# A nanobody against a pyocin S6 family immunity protein

The surface this nanobody covers is built around strands of the target, a pyocin S6 family toxin immunity protein from the Pseudomonas syringae group. It spreads into acidic loop residues, nearby helices and the C-terminal tail. All structures and outcomes here are computed, with binding judged from predicted complexes rather than measured.

Target sequence: MAERHRNTVEVIFLSISGFYSDSWDDSLQYEGDITQELEPGVLAAMGWASMQHVPPDEHILTADQVKAVMKILGDPVRNDLVYYIGASVKRIPLPS

Starting nanobody: QVQLQESGGGSVQPGGSLTLSCAASGYTKGILLMGWFRQAPGKENEGVAAIQVNIGTTTYADSVKGRFTISRDNAKDTVYLRMNSLKPEDTAIYYCASLLRLSLGGEWQWYWGQGTQVTVSS

Computed backbone of the complex, before any changes:
């Protein structure tokens, strides 16, 4: 697996995560990788003109941003979570 | 589903140029990356060039850097491969490919065109 990095492509896309807001439990409670179809709407909800304007670190969503983004994604808002959004980098295997 | 249609292949002399085109149709809104692969006789399939749709970042195989340029026309869902200074070792079938997901949380999948022949010989 790791020895095959030369046969991968690196891609960048938006990802959203959610964690408990007031808990010792730091495990991931929500994860959504934003599809290309939904990306423009999610960027607009965050006030970002393009992927180039996404902050390099994860960004906390405001309550209004969570409502807007979750409506786009079709998922319920969880009031016990703090949501973060940012650019994710992933290595995808090249087809053989 | 996504359909990819290549065009622009042909025969040229060494040092010549060709431009390949790949038009995507169907569910194109999910495409994250489009690119070109090639397979020469007796060789394994090789990635040539790719462009990530949302950020415009391009990547190239070392063997084609400085000679090939990938670009995209967002309005037409079409990518181009401009191939300059062609060499006999560039002879291959060139395939367009796209990387996409059909749904949130779904698997990343590759879709392929039919291929177009490029032949570089004197």
């Amino acid at each position: 697996m790791a020895e095959r990095h030369r046969n991968t492509v690196e891609v960048i896309f938006l990802s959203i995560s959610g964690f408990y807001s007031d808990s010792w439990d730091d495990s991931l409670q929500y994860e959504g990788d934003i599809t290309q179809e939904l990306e423009p709407g999610v960027l607009a909800a965050m006030g970002w003109a393009s992927m180039q304007h996404v902050p390099p670190d994860e960004h906390i969503l405001t309550a209004d941003q969570v409502k807007a983004v979750m409506k786009i994604l079709g998922d319920p808002v969880r009031n016990d979570l703090v949501y973060y959004i940012g650019a994710s980098v992933k290595r995808i295997p090249l087809p053989s | 589903q996504v359909q990819l249609q290549e065009s622009g292949g042909g025969s040229v002399q060494p040092g010549g140029s060709l431009t390949l085109s790949c038009a995507a149709s169907g569910y194109t809104k999910g495409i994250l990356l489009m690119g070109w692969f090639r397979q020469a006789p007796g060789k394994e399939n090789e990635g040539v060039a790719a462009i990530q749709v949302n950020i415009g970042t391009t990547t190239y195989a070392d063997s084609v850097k400085g000679r090939f340029t990938i670009s995209r026309d967002n309005a037409k869902d079409t990518v181009y491969l401009r191939m300059n200074s062609l060499k006999p070792e560039d002879t291959a079938i060139y395939y367009c490919a796209s990387l996409l997901r059909l749904s949130l949380g779904g698997e990343w999948q590759w879709y392929w065109g039919q291929g177009t022949q490029v032949t570089v010989s004197s």

Numbering runs sequentially along each chain, not by an antibody scheme. Mutations are always in the binder, and each candidate is built on, and compared with, the best design so far.

## CDR1 and CDR2 at the edge of the strands

Q: What happens with K29S in CDR1 and I55F in CDR2?

A: The candidate is predicted to bind worse. Binder K29 had a backbone hydrogen bond with target E37, while binder I55 lay against target I12 and M51. The new complex cannot be modelled reliably, so neither change can be singled out.

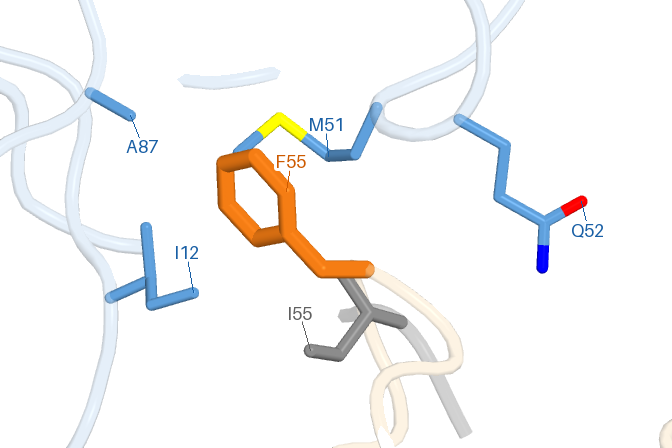
I55F near target I12, M51 and Q52, with the old side chain gray, the new one orange and target residues blue. In every panel, a dashed line is a polar contact in that particular model; the text follows the consensus of the predictions, so the two can differ.

Q: How does N54Y in CDR2 fare?

A: It is a far poorer predicted binder. Binder N54 hydrogen-bonded to target E39 and the backbone of target I12. Tyrosine yields no trustworthy placement, perhaps because its ring cannot fit where a compact amide bridged those partners.

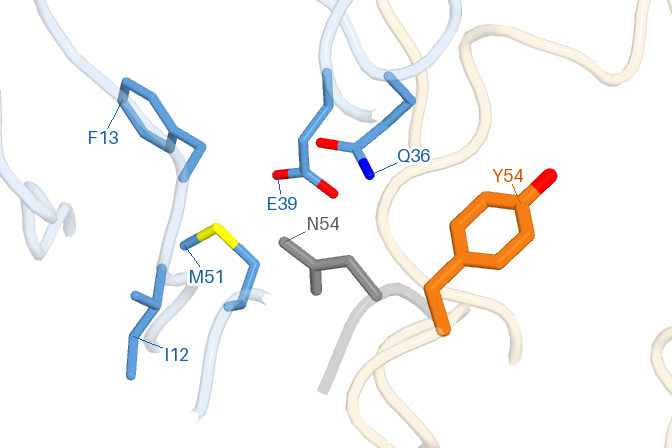
N54Y, laid onto the earlier design's pose, near target I12, Q36, E39 and M51.

## CDR3 and its neighbors across the target's face

Q: What follows from Y27L in CDR1 with R101L in CDR3?

A: This candidate is expected to be a much stronger binder, and both mutations are kept. Binder positions 27 and 29 lose their hydrogen bonds to target E37. Binder L101 gives up arginine's salt bridge and hydrogen bond with target D33, resting against D33 and T35 instead.

Meanwhile, binder L104 gains a backbone hydrogen bond with target D33 and shifts from target T35 to I34, and binder W108 reaches target V11. A better-seated CDR3 may outweigh the lost bonds, though neither mutation is tested alone.

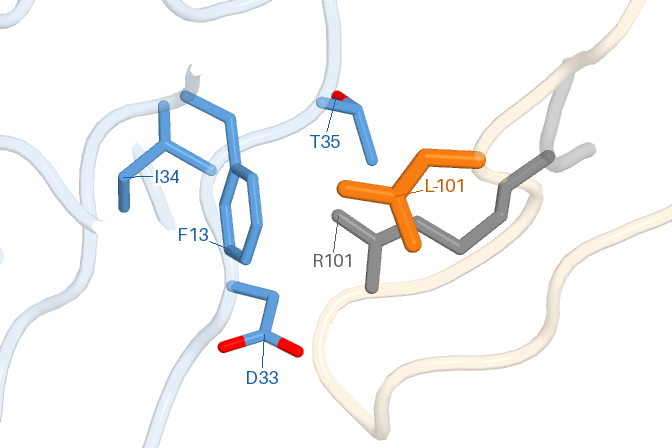
R101L beside target F13, D33, I34 and T35.

Q: What about T59D in CDR2 with L99M in CDR3?

A: Predicted binding is far worse. Binder D59 only grazes target A2 and E3, while binder M99 adds target V11 to its contact with I92. However, binder L104 loses its hold on target D33 and I34, suggesting that the pair unsettles CDR3.

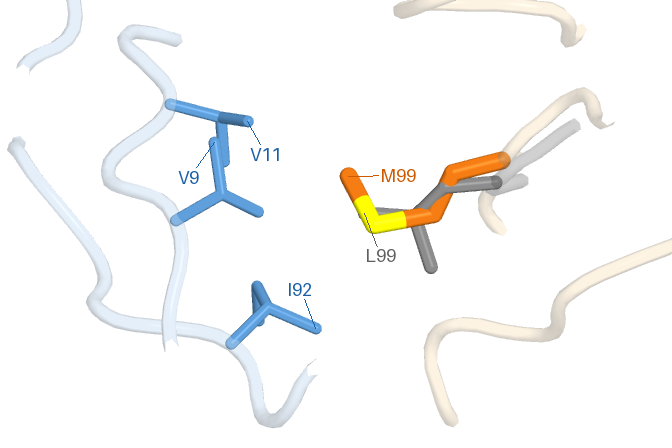
L99M near target V9, V11 and I92.

Q: What do Q52L in CDR2 and L104T and G106T in CDR3 do?

A: They give a poorer predicted binder. Leucine at binder position 52 still meets target V11 but cannot make glutamine's hydrogen bond to the target I12 backbone. Binder T104 loses target D33, I34 and L73, and position 106 remains peripheral. Either loss could contribute.

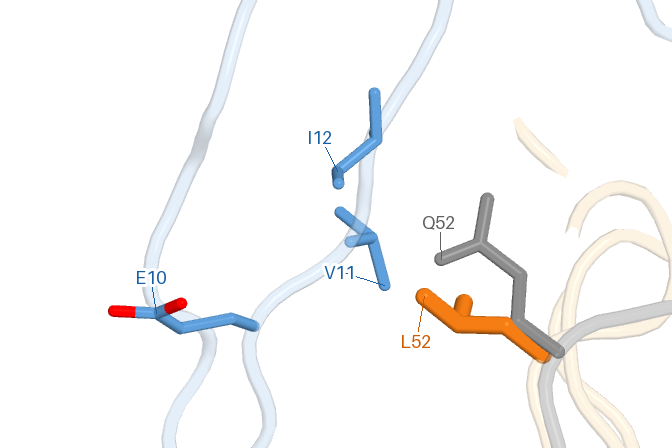
Q52L beside target E10, V11 and I12.

Q: How does I55V in CDR2 work out with G105S and W108F in CDR3?

A: The candidate is predicted to bind better, and all three mutations carry forward. Binder V55 retains target M51 and its backbone hydrogen bond to target Q52, while binder S105 skims target D33. Binder F108 keeps target F13, K90 and I92 but lets go of V11.

Binder L101 now reaches target F13, and binder K29 recovers its bond to target E37. Smaller side chains may let the loops settle, but the credit cannot be divided.

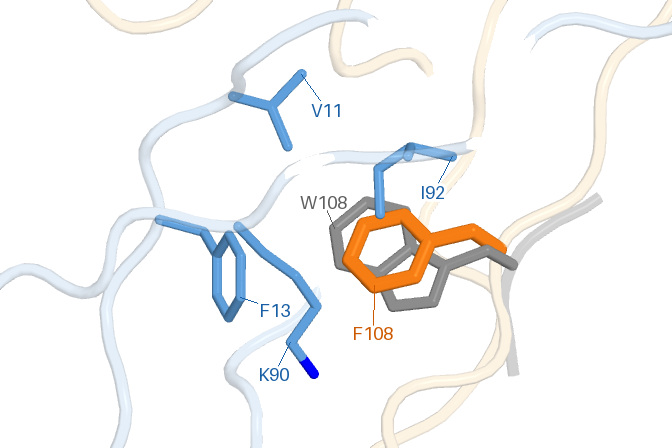
W108F among target V11, F13, K90 and I92.

## The leucines of CDR1 and CDR3

Q: What is the effect of L32G in CDR1?

A: A much weaker binder is expected. Binder L32 nestled against target V11 and Q36, whereas glycine scarcely reaches Q36. Binder K29 also loses target E37, so the leucine probably both fills space and steadies its loop.

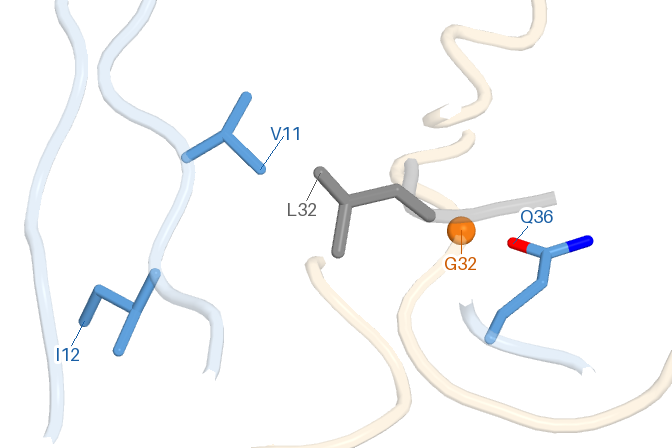
L32G near target V11, I12 and Q36.

Q: And L104G in CDR3?

A: The candidate is predicted to bind far worse. Binder L104's contacts with target I34 and L73 disappear, along with its backbone hydrogen bond to target D33. Glycine could form that bond in principle, so the side chain likely holds the backbone in position.

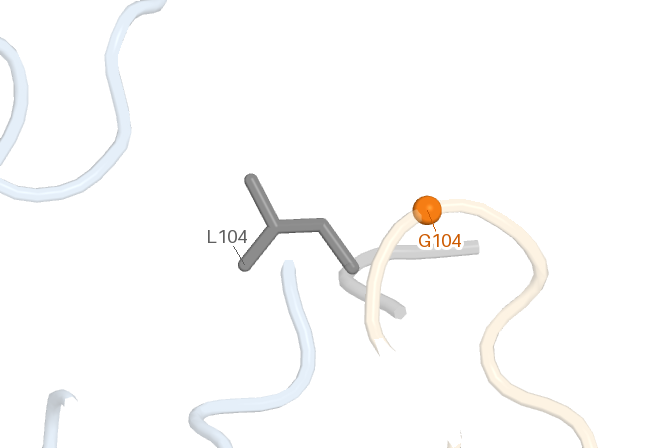
L104G, with the old binder laid onto the new pose and no target residue close enough to draw.

Q: What comes of L32F in CDR1 with L102Y in CDR3?

A: The result is a much poorer predicted binder. Binder F32 exchanges target V11 for F13 and T35 while keeping Q36, and binder Y102 loses leucine's faint contact with target T35. Binder L101 parts from target F13 and D33, possibly crowded out by a new ring.

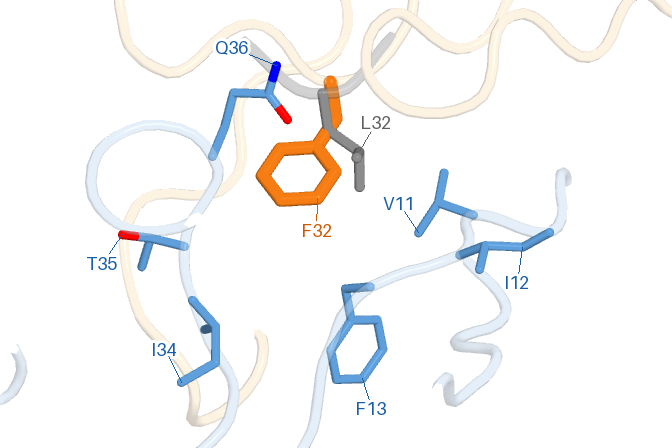
L32F near target V11, F13, T35 and Q36.

Q: How do L32H in CDR1 and L99Q and L104F in CDR3 fare together?

A: Binding is predicted to be far worse, and no dependable complex emerges. These binder leucines met target V11, I92 and L73, respectively. Added polarity or altered shape could disrupt such greasy contacts, but the individual effects are unknown.

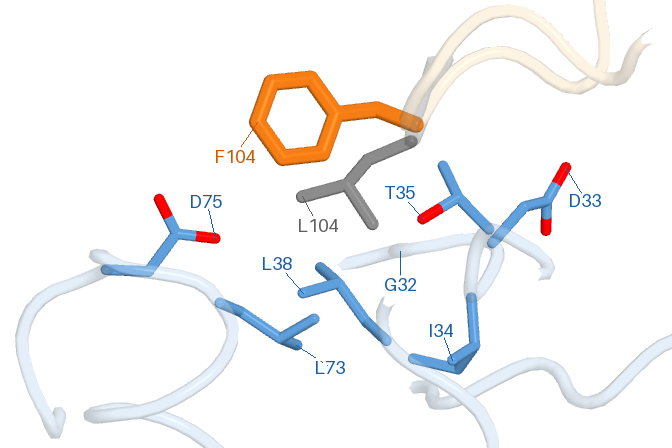
L104F near target D33, I34, L38 and L73.

## The helix contact and the C-terminal tail

Q: What does V55N in CDR2 do?

A: It makes a poorer predicted binder. Binder N55 loses valine's contact with target M51 and its backbone hydrogen bond to target Q52, only brushing target I12 and Q52. A polar amide seems less suited to the nonpolar methionine.

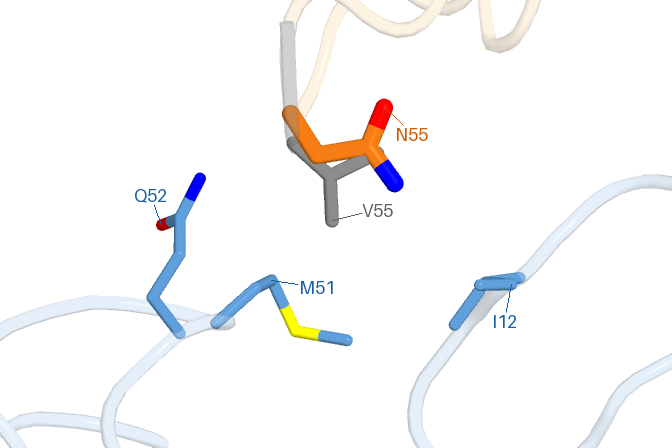
V55N beside target I12, M51 and Q52.

Q: What happens with W110Y in CDR3?

A: The candidate is expected to be a weaker binder. Binder Y110 preserves contact with target L94 and P95 and the hydrogen bond to the P93 backbone, but trades target V9 for I92. Tryptophan's broader ring may cover this patch more fully.

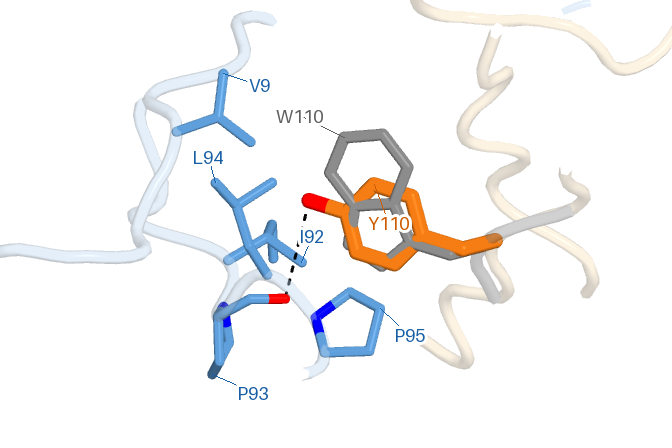
W110Y among target V9, I92, P93, L94 and P95.

## Polar contacts along the target's strands and loop

Q: What results from S103H with G106K in CDR3?

A: The pair is predicted to bind much worse. Both positions were marginal, but binder H103 and K106 now hydrogen-bond to the backbones of target L73 and E31, respectively. Binder L104 loses its bond to target D33, binder L101 leaves target F13, and binder L32 leaves target Q36. The new bonds apparently fail to repay those losses.

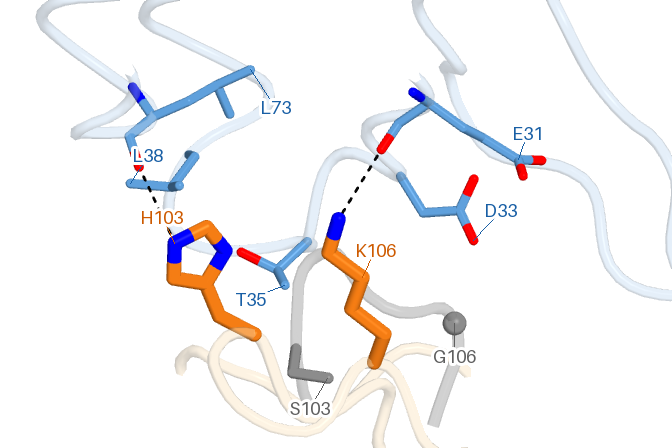
S103H and G106K near target E31, D33, T35 and L73.

Q: How does Q52Y in CDR2 turn out?

A: It is a far poorer predicted binder, with no reliable placement on the target. Binder Q52 lay against target V11 and I12 and hydrogen-bonded to the I12 backbone. A rigid ring probably cannot reproduce that fit.

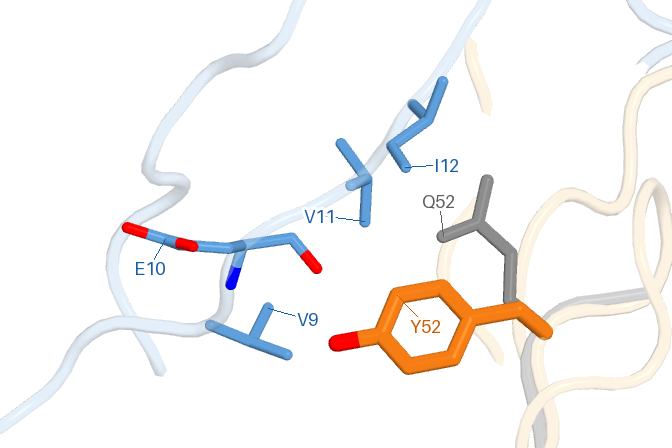
Q52Y, laid onto the earlier design's pose, beside target V9, E10, V11 and I12.

Q: What about S103D in CDR3?

A: Predicted binding is about the same, and the mutation is not kept. Like serine, binder D103 makes only glancing contact with target D33 and T35, which may explain why the added charge matters little.

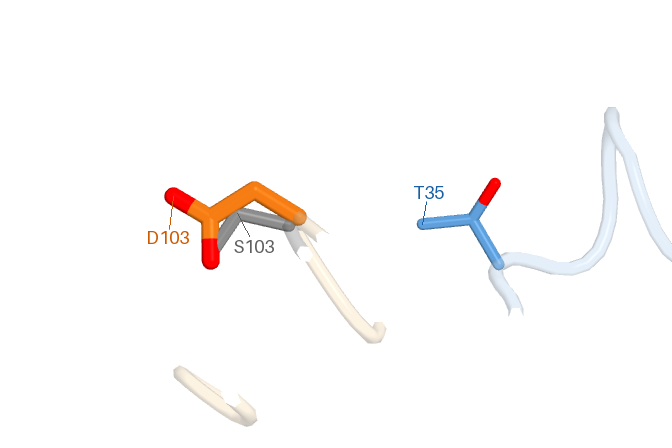
S103D beside target T35.

Q: What do K29R in CDR1 and N54V in CDR2 do together?

A: A far weaker binder is expected, and the complex is too uncertain to interpret. Arginine preserves the charge of binder K29, which met target E37. Valine cannot make binder N54's side-chain hydrogen bonds at target I12 and E39. That would fit the N54Y result, although N54V is not isolated here.

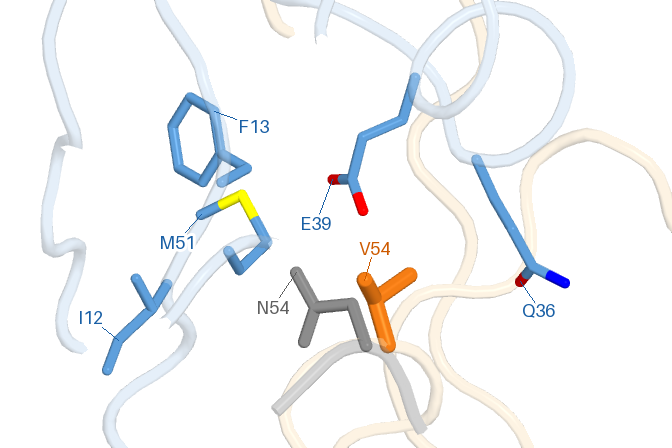
N54V near target I12, Q36, E39 and M51.

Q: What is the effect of L27R in CDR1?

A: This is a better predicted binder, and the mutation is kept. Binder L27 had no lasting contact, whereas arginine forms a salt bridge with target E37. The backbone of binder G30 also bonds to E37, as binder K29 releases it. Pairing opposite charges plausibly explains the gain.

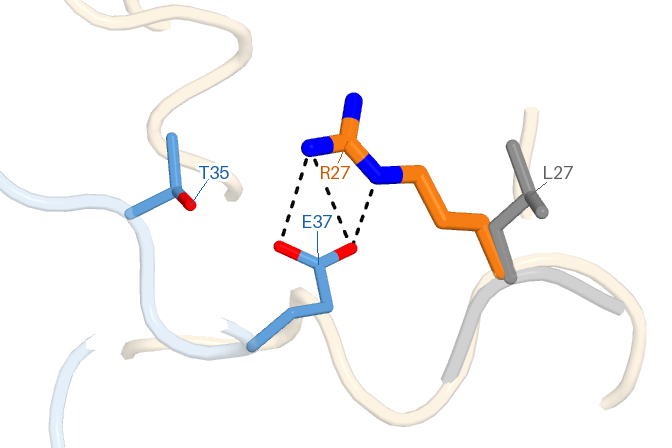
L27R near target T35 and E37.

## What this target wants from a binder

The best design overall carries Y27R, I55V, R101L, G105S and W108F. Its interface is confidently modelled, and it is predicted to bind far better than the starting nanobody.

Final nanobody: QVQLQESGGGSVQPGGSLTLSCAASGRTKGILLMGWFRQAPGKENEGVAAIQVNVGTTTYADSVKGRFTISRDNAKDTVYLRMNSLKPEDTAIYYCASLLLLSLSGEFQWYWGQGTQVTVSS

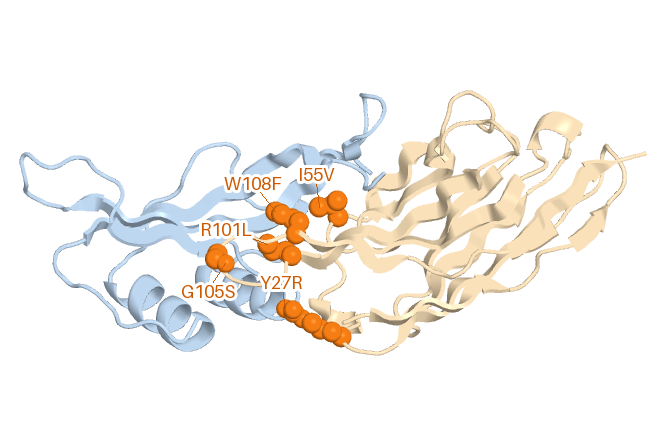
The final complex, with the target pale blue, the binder pale orange and side chains that differ from the start as orange spheres.

The predictions favor a nonpolar core: binder L32 against target V11, binder L104 against target I34 and L73, and a small hydrophobic residue at binder position 55 against target M51. Tryptophan at binder position 110 suits the target's tail. Binder L99, L101 and F108 cover target F13 and I92, though their separate contributions are untested.

Among polar contacts, the predictions favor the amides of binder Q52 and N54 at the target I12 backbone, with N54 also reaching target E39. They also favor arginine at binder position 27 for target E37, and a CDR3 that preserves L104's backbone bond to target D33.

They argue against glycine at binder positions 32 and 104, tyrosine at 52, 54 or 110, asparagine at 55, and new contacts at the rim that displace the central ones.